# Nanobody design against thioredoxin H2-2

The target was thioredoxin H2-2 from Mesangiospermae.

Target sequence: MMVINFTASWCGPCRTIEPAIKVLAAKFTDVIFVKIDVDELMSVSEEWKVQTMPTFVLVKKGMEVDKVVGAKKDELQRKIERQRF

Starting nanobody, numbered sequentially rather than by an antibody scheme: QVQLQESGGGLVQAGGSLRLSCAASGRTSRSLLIGWFRQAPGKEREFVAAIVSRSGDTKYVDSVKGRFTISRDNSKNTVYLEMNSLKPEDTAVYYCGALEPSPSGDSSFFGFKYWGQGTQVTVSS

The two are predicted to dock like this:
């Protein structure tokens, strides 16, 4: 399972949640955490409108299975626990 | 559309090495992440390694860390998987895939939409 963190250097909430993401990555060693800058996303998708950041996309077997919009660390942990099996 | 073609598979003894290649052509600019996956007989396709297209950051499944290395050559639009210290458990068809955003209702949907045909890796004991 993979968790894709769409983030930006100018995003205050993104910086605030980073310590919690590191804790989750250390706790769930079977989960791959990937960080992608939203500037790269905006250059390749016109469907991606400016939304709440950070956004986390949970990918299982090559497909999105869930998403967390915003710096919601408890929701992210719960969704990871549900999907990681 | 992006087209992906794997190469470099084959038969090797345990402890041996192989280098897989994933050549990309067509519209490659939409790919956020290039990943290697593998599928052993009777099992589901599993993640092996990935490289982030813009930053070059790499990620690996734990079972291959220290043995496999993913890299890229942007001048050739090619991603490589160097596989060392191969084990019989690494026997599988290896696929490369490209992660791209897709529209889904009010927001983007993300998935590995494009896959190569696969290359067989067989590790004998």
């Amino acid at each position: 399972m993979m968790v894709i963190n769409f983030t930006a250097s100018w995003c205050g909430p993104c910086r605030t949640i980073e310590p919690a993401i590191k804790v989750l990555a250390a706790k769930f060693t079977d989960v791959i955490f990937v960080k992608i800058d939203v500037d790269e996303l905006m250059s390749v998708s016109e469907e991606w409108k400016v939304q709440t950041m950070p956004t986390f996309v949970l990918v299982k077997k090559g497909m999105e299975v869930d998403k967390v919009v915003g710096a919601k660390k408890d929701e992210l942990q719960r969704k990871i626990e549900r999907q990681r099996f | 559309q992006v087209q992906l073609q794997e190469s470099g598979g084959g038969l090797v003894q345990a402890g041996g090495s192989l280098r897989l290649s994933c050549a990309a052509s067509g519209r490659t600019s939409r790919s956020l992440l290039i990943g290697w996956f593998r599928q052993a007989p009777g099992k589901e396709r599993e993640f092996v390694a990935a490289i982030v297209s813009r930053s070059g950051d790499t990620k690996y499944v734990d079972s291959v860390k220290g043995r496999f290395t993913i890299s890229r050559d942007n001048s050739k639009n090619t991603v490589y998987l160097e596989m060392n210290s191969l084990k019989p458990e690494d026997t599988a068809v290896y696929y490369c895939g490209a992660l791209e955003p897709s529209p889904s209702g009010d927001s983007s949907f993300f998935g590995f939409k494009y896959w190569g045909q696969g290359t067989q890796v067989t590790v004998s004991s």

All structures and all gains or losses in binding were computed predictions, and none was checked by experiment.

## Contacts across the CDR loops

The first variant changed binder leucine 33 to tyrosine and phenylalanine 112 to tyrosine, and its predicted binding was much worse than that of the starting design, the initial reference. Leu33 in CDR1 and Phe112 in CDR3 had both rested against target Met2, with Phe112 also hydrogen bonded, backbone to backbone, to target Gly62. The variant could not be placed reliably on the target. Larger, more polar side chains may have fitted poorly around the methionine.

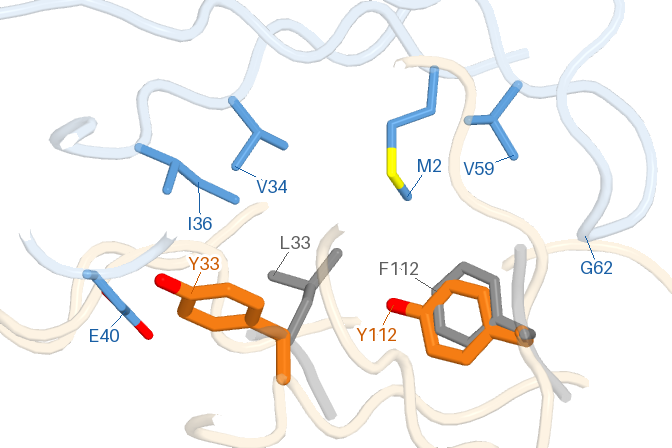
Binder leucine 33 to tyrosine and phenylalanine 112 to tyrosine, overlaid on the reference pose near target Met2 and Gly62, with old side chains gray, new ones orange and target residues blue. Dashes in these pictures mark polar contacts in a single prediction; the text goes by what most predictions agree on, which may be fewer bonds.

Mutating binder arginine 30 to glycine and valine 52 to isoleucine was predicted to weaken binding greatly. Arg30 in CDR1 had hydrogen bonded to the backbone of target Val44, while Val52 in CDR2 had only brushed target Val34, Lys35, Ile36 and Glu40. No dependable complex emerged, so the effects of removing the arginine and enlarging the valine could not be separated.

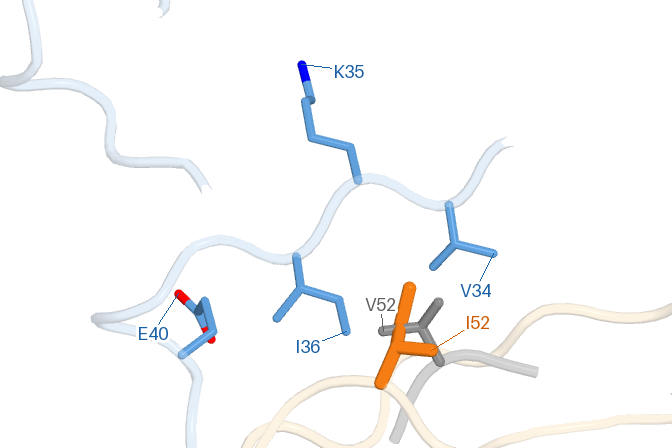
Binder valine 52 to isoleucine, beside target Val34, Lys35, Ile36 and Glu40.

With binder valine 52 changed to phenylalanine and proline 101 to phenylalanine, the modelled complex weakened sharply. Pro101 in CDR3 had lain against target Val44, and the variant's position was uncertain. The aromatic rings may have lacked room, or the loop may have needed the rigidity of proline.

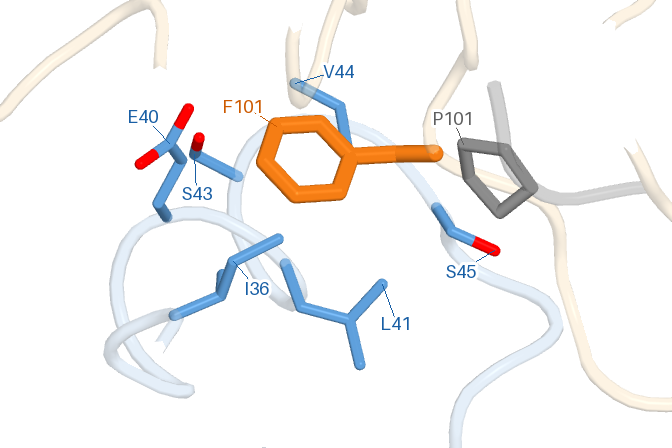
Binder proline 101 to phenylalanine, overlaid on the reference pose near target Glu40, Leu41 and Val44.

## Around the target helix, Glu40 to Trp48

For proline 103 to tyrosine and serine 108 to arginine in the binder's CDR3, the prediction was improved binding. Arg108 kept the serine's contact with target Trp48 and its backbone hydrogen bond to target Lys67, and added a hydrogen bond to the backbone of target Glu47. Its longer reach may have outweighed the nearby positive charge of target Lys49. Tyr103 only grazed Glu47, although a contribution from it could not be excluded. Elsewhere, binder Phe112 gained contact with target Val59 and binder Leu33 lost target Met2. Both mutations were carried into the new reference.

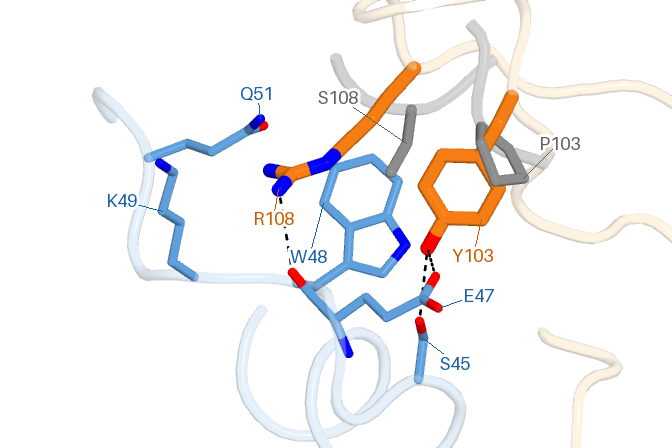
Binder proline 103 to tyrosine and serine 108 to arginine, with target Glu47, Trp48 and Lys49.

Changing binder arginine 108 to glutamine and phenylalanine 112 to glutamine was predicted to weaken binding severely. The arginine had engaged target Glu47 and Trp48, and the phenylalanine had covered target Val59 and Gly62. No trustworthy pose was found, but a polar amide would plausibly be a poor substitute for a ring on that nonpolar surface.

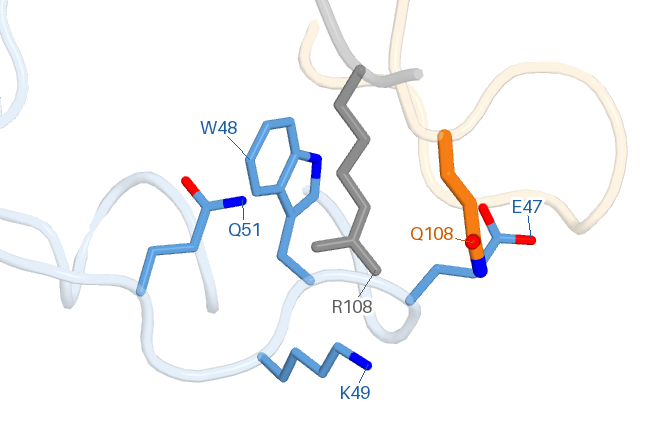
Binder arginine 108 to glutamine, overlaid on the reference pose beside target Glu47, Trp48, Lys49 and Gln51.

Owing to a single CDR2 mutation, serine 55 to arginine, the computed complex became much weaker. The serine had made only glancing contact with target Glu40. An arginine might have paired with that acid, yet the binder no longer had a well-defined placement, and the contacts did not explain why.

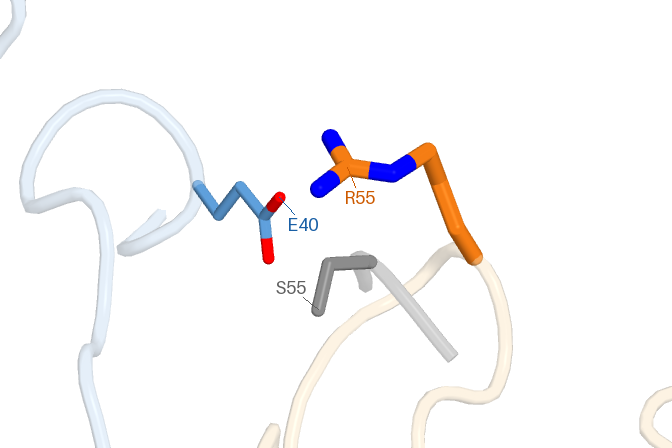
Binder serine 55 to arginine, next to target Glu40.

For leucine 32 to isoleucine and phenylalanine 109 to lysine in the binder, the predicted verdict was worse binding. In CDR1, Ile32 still met target Phe6 and Leu41 but exchanged Glu40 and Val44 for Trp48. In CDR3, Lys109 lay against target Glu64 as the phenylalanine had, without forming a salt bridge. Binder Phe112 also lost target Val59. Either mutation could have been responsible.

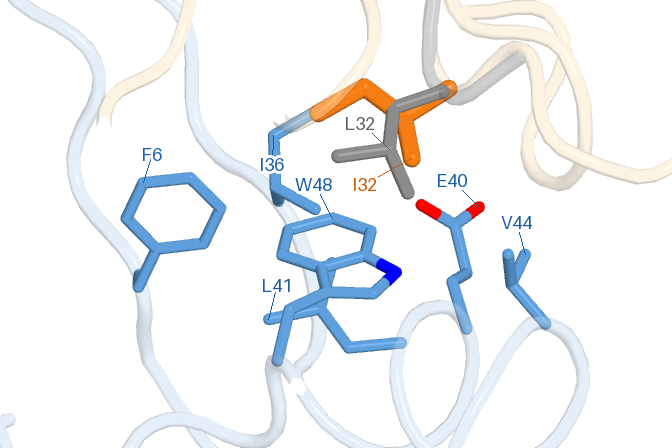
Binder leucine 32 to isoleucine, among target Phe6, Glu40, Leu41, Val44 and Trp48.

Mutating binder proline 101 to tryptophan and phenylalanine 112 to asparagine greatly weakened predicted binding. The compact proline had nestled against target Leu41, Val44 and Trp48, and the phenylalanine against target Val59 and Gly62. Without a credible pose, crowding at the helix and lost nonpolar contact at Val59 remained possible explanations.

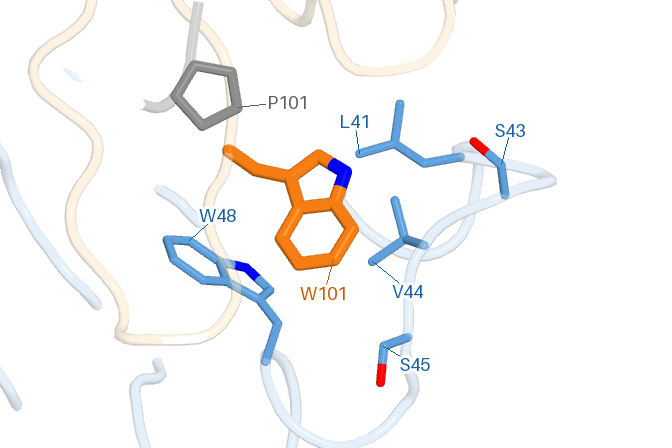
Binder proline 101 to tryptophan, facing target Leu41, Val44 and Trp48.

## The target's strands and hydrophobic patch

Owing to binder serine 31 to threonine together with glycine 111 to arginine, the modelled complex strengthened. Gly111 in CDR3 had scarcely reached target Gly62, whereas Arg111 lay against target Met63, probably using the nonpolar stretch of its long side chain. In CDR1, Ser31 had skimmed target Glu40, Thr31 made no lasting contact, and Leu33 lost its contact with target Val34. Arg111 was the likelier contributor, though it was not introduced alone. Both mutations entered the reference.

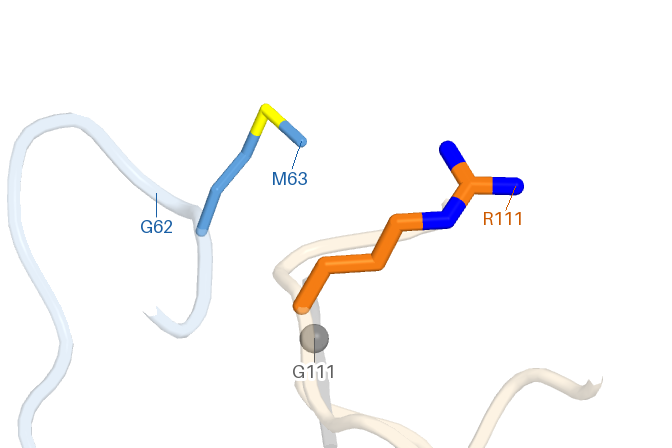
Binder glycine 111 to arginine, beside target Gly62 and Met63.

For leucine 99 to phenylalanine in the binder's CDR3, predicted binding improved. Leu99 had touched target Ile4, and Phe99 spanned both Ile4 and Val59, while binder Phe112 gave up its own contact with that valine. The larger ring appeared to cover these nonpolar strand residues more fully. This variant became the reference.

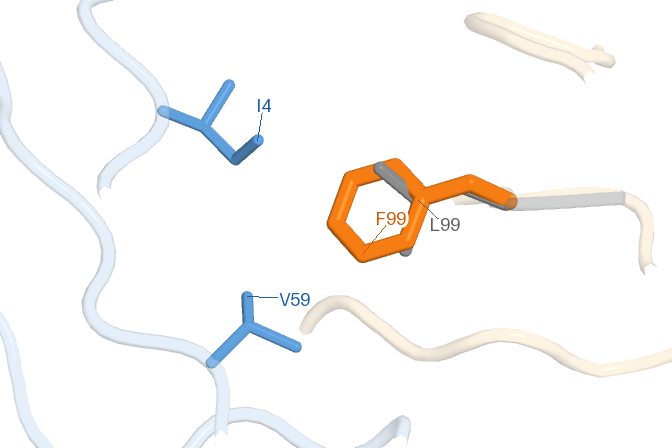
Binder leucine 99 to phenylalanine, with target Ile4 and Val59.

Changing binder leucine 32 to valine and phenylalanine 112 to isoleucine was predicted to weaken binding substantially. In the reference, Leu32 reached target Phe6, Ile36, Leu41 and Trp48, but Val32 retained only Ile36 and Trp48. Ile112 preserved the backbone hydrogen bond with target Gly62 and lost target Met2. Both smaller side chains thus gave up hydrophobic contact.

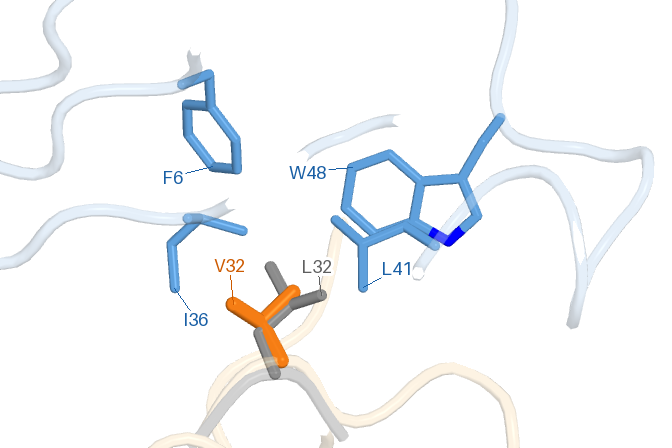
Binder leucine 32 to valine, among target Phe6, Ile36, Leu41 and Trp48.

With binder arginine 108 changed to phenylalanine and phenylalanine 110 to histidine, the computed complex weakened greatly. Phe108 lay against target Trp48 and Gln51 and made a backbone hydrogen bond to target Lys67, but lacked the arginine's hydrogen bond to Gln51. His110 kept the contacts with target Phe6, Trp48 and Val57 and added a hydrogen bond to target Glu64. That bond may not have repaid the cost of placing a polar ring among hydrophobic residues, although the two mutations were not separated.

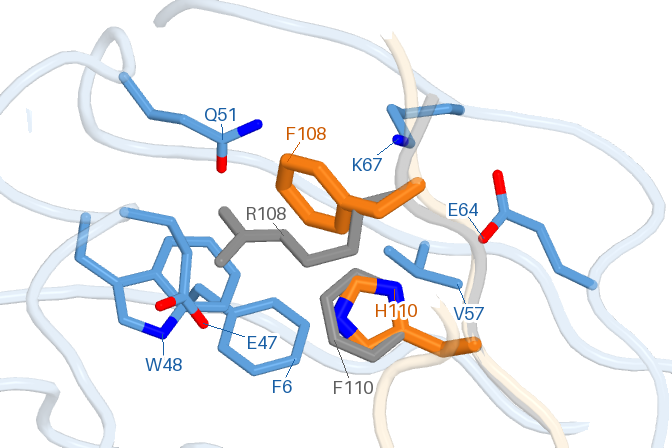
Binder arginine 108 to phenylalanine and phenylalanine 110 to histidine, with target Phe6, Trp48, Gln51, Val57 and Glu64.

For binder leucine 32 to valine on its own, the predicted verdict was far worse binding. Contact with target Phe6 and Leu41 again disappeared. New contacts from binder Val52 to target Ile36 and from binder Arg54 to target Val44 did not compensate. Shortening this side chain was enough for a large loss, which suggested that the patch needed the reach of leucine.

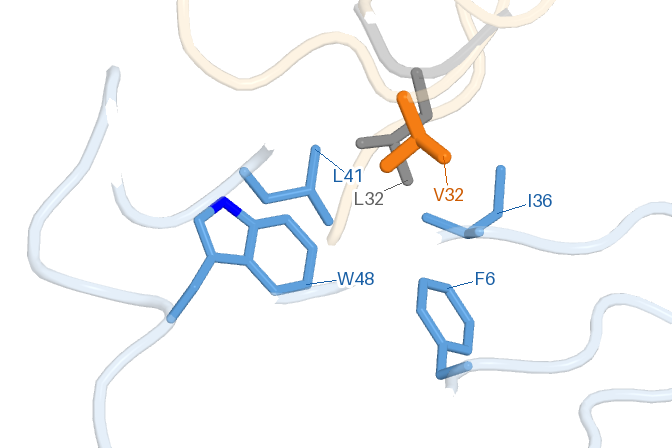
Binder leucine 32 to valine as a single mutation, with target Phe6, Ile36, Leu41 and Trp48.

Mutating binder leucine 32 to glutamate and phenylalanine 99 to isoleucine sharply weakened predicted binding. The variant had no reliable placement. Glutamate would have brought a charge into the hydrophobic patch around target Phe6 and Leu41, and isoleucine may have been too short to bridge target Ile4 and Val59.

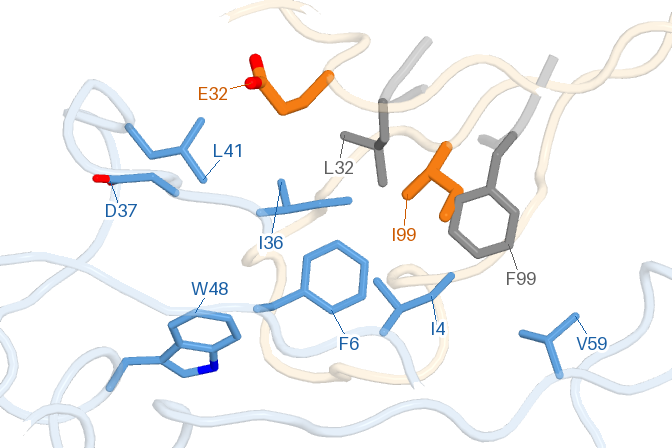
Binder leucine 32 to glutamate and phenylalanine 99 to isoleucine, with target Ile4, Phe6, Leu41 and Val59.

Owing to binder arginine 111 to isoleucine, the modelled complex weakened. Ile111 still touched target Met63, so that contact alone did not account for the arginine's advantage. Binder Leu32 lost target Trp48, and binder Arg108 lost its hydrogen bond to target Gln51, hinting that the branched residue had shifted the loop and its neighbours.

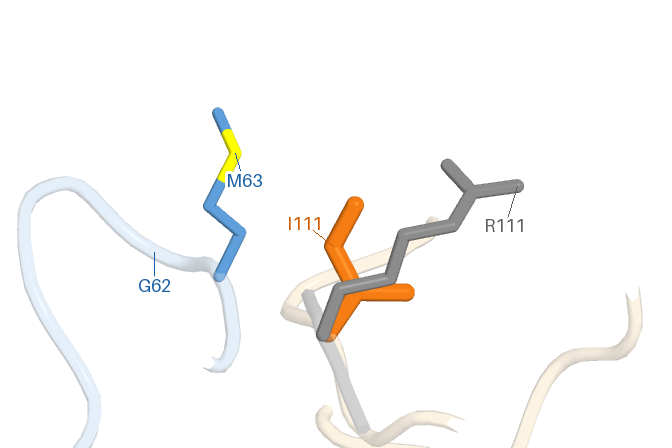
Binder arginine 111 to isoleucine, beside target Gly62 and Met63.

For leucine 33 to methionine in the binder, predicted binding worsened. Leu33 had sat loosely near target Met2, Ile4, Val34 and Ile36, whereas Met33 made firmer contact with Met2. The contacts did not explain the decline.

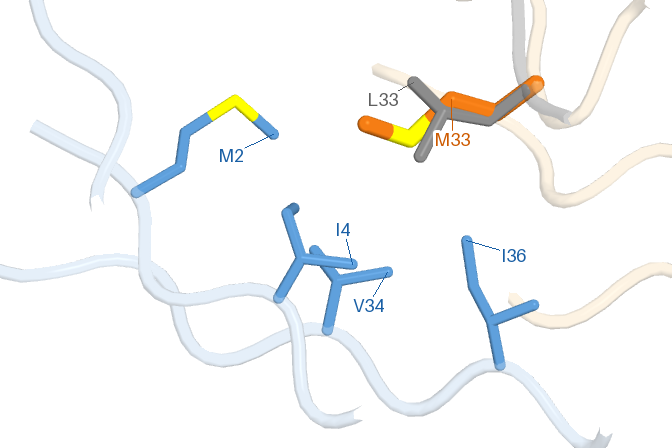
Binder leucine 33 to methionine, near target Met2, Ile4, Val34 and Ile36.

## Hydrogen bonds and charged contacts

Changing binder arginine 54 to tyrosine and phenylalanine 110 to arginine was predicted to weaken binding greatly. Tyr54 in CDR2 kept target Glu40, reached Ile36 and hydrogen bonded to the backbone of Asp37. Arg110, however, lost target Phe6, Trp48 and the backbone bonds with Glu64, and came near the like charge of target Lys67. Binder Tyr103 and Arg108 lost their hydrogen bonds to target Glu47 and Gln51, while binder Phe37, Glu44 and Pro101 gained contacts. Replacing the hydrophobic ring with a charge seemed the likelier cause.

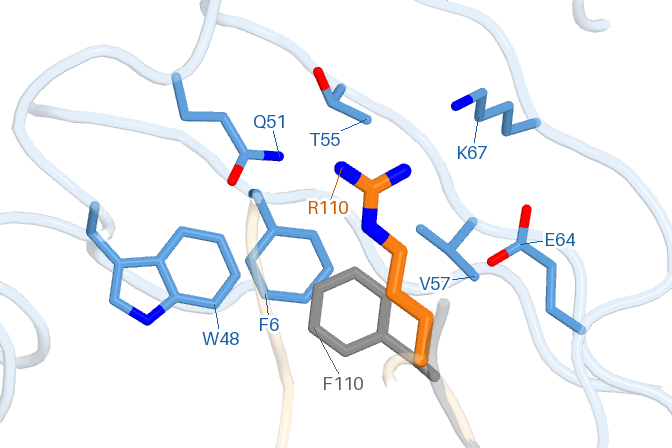
Binder phenylalanine 110 to arginine, with target Phe6, Trp48, Val57, Glu64 and Lys67.

With binder lysine 59 changed to isoleucine and tyrosine 103 to asparagine, the computed complex weakened. Ile59 in CDR2 kept target Ile32 and gained Val34, but could not replace the lysine's hydrogen bond to the backbone of target Phe33. The shorter Asn103 lost the bond to target Glu47 and only brushed Trp48. Binder Pro101 and Phe110 gained helix contacts, while binder Leu32 lost target Trp48 and binder Arg108 lost target Gln51. The added packing apparently did not offset the missing hydrogen bonds.

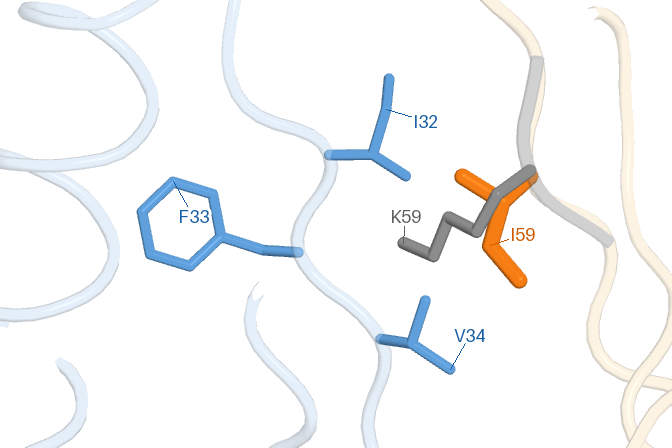
Binder lysine 59 to isoleucine, beside target Ile32, Phe33 and Val34.

For arginine 30 to lysine in the binder, the predicted verdict was worse binding. Arg30 had formed a salt bridge with target Glu47, which Lys30 hardly reached, and binder Arg108 lost its hydrogen bond to target Gln51. Since the charge was preserved, arginine's length and broad guanidinium group probably mattered.

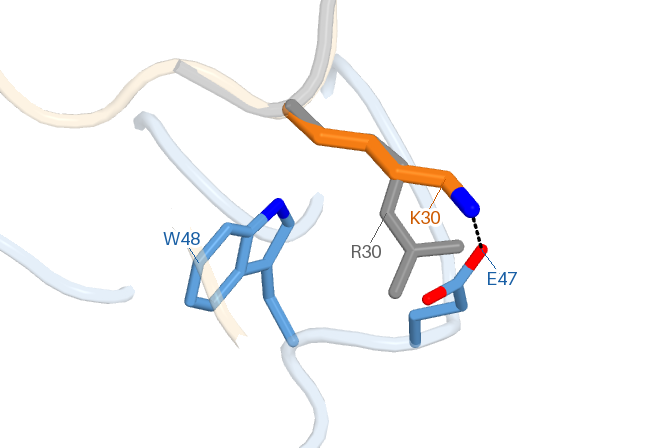
Binder arginine 30 to lysine, near target Glu47 and Trp48.

## The whole interface

The best design combined proline 103 to tyrosine, serine 108 to arginine, serine 31 to threonine, glycine 111 to arginine and leucine 99 to phenylalanine. It was predicted to bind far better than the starting nanobody, and its interface was modelled with confidence.

Final sequence: QVQLQESGGGLVQAGGSLRLSCAASGRTSRTLLIGWFRQAPGKEREFVAAIVSRSGDTKYVDSVKGRFTISRDNSKNTVYLEMNSLKPEDTAVYYCGAFEPSYSGDSRFFRFKYWGQGTQVTVSS

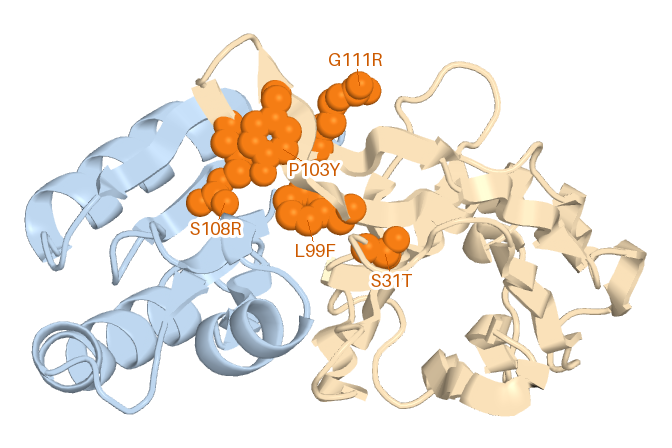
The final complex, with the target pale blue, the binder pale orange and side chains that differ from the start as orange spheres.

The predictions favored a hydrophobic centre with closely matched side chains. Binder Leu32 reached target Phe6, Ile36, Leu41 and Trp48, and binder Phe99 bridged target Ile4 and Val59, both choices supported by single mutations. Binder Phe110 met target Phe6, Trp48 and Val57, and binder Phe112 met target Met2, with their backbones bonded to target Glu64 and Gly62, respectively. The case for these last two rings, and for binder Pro101, rested on paired mutations.

Around that centre, the predictions favored long side chains with polar ends. Binder Arg30 and Tyr103 engaged target Glu47, binder Arg108 engaged target Trp48 and Gln51, binder Arg111 lay against target Met63, and binder Lys59 bonded to the backbone of target Phe33. Predicted binding fell in variants that shortened binder Leu32, put polar or charged groups in place of the central hydrophobic residues, or added bulk at binder positions 52, 55 or 101. Even conservative changes, such as lysine at binder position 30 or methionine at 33, were disfavored.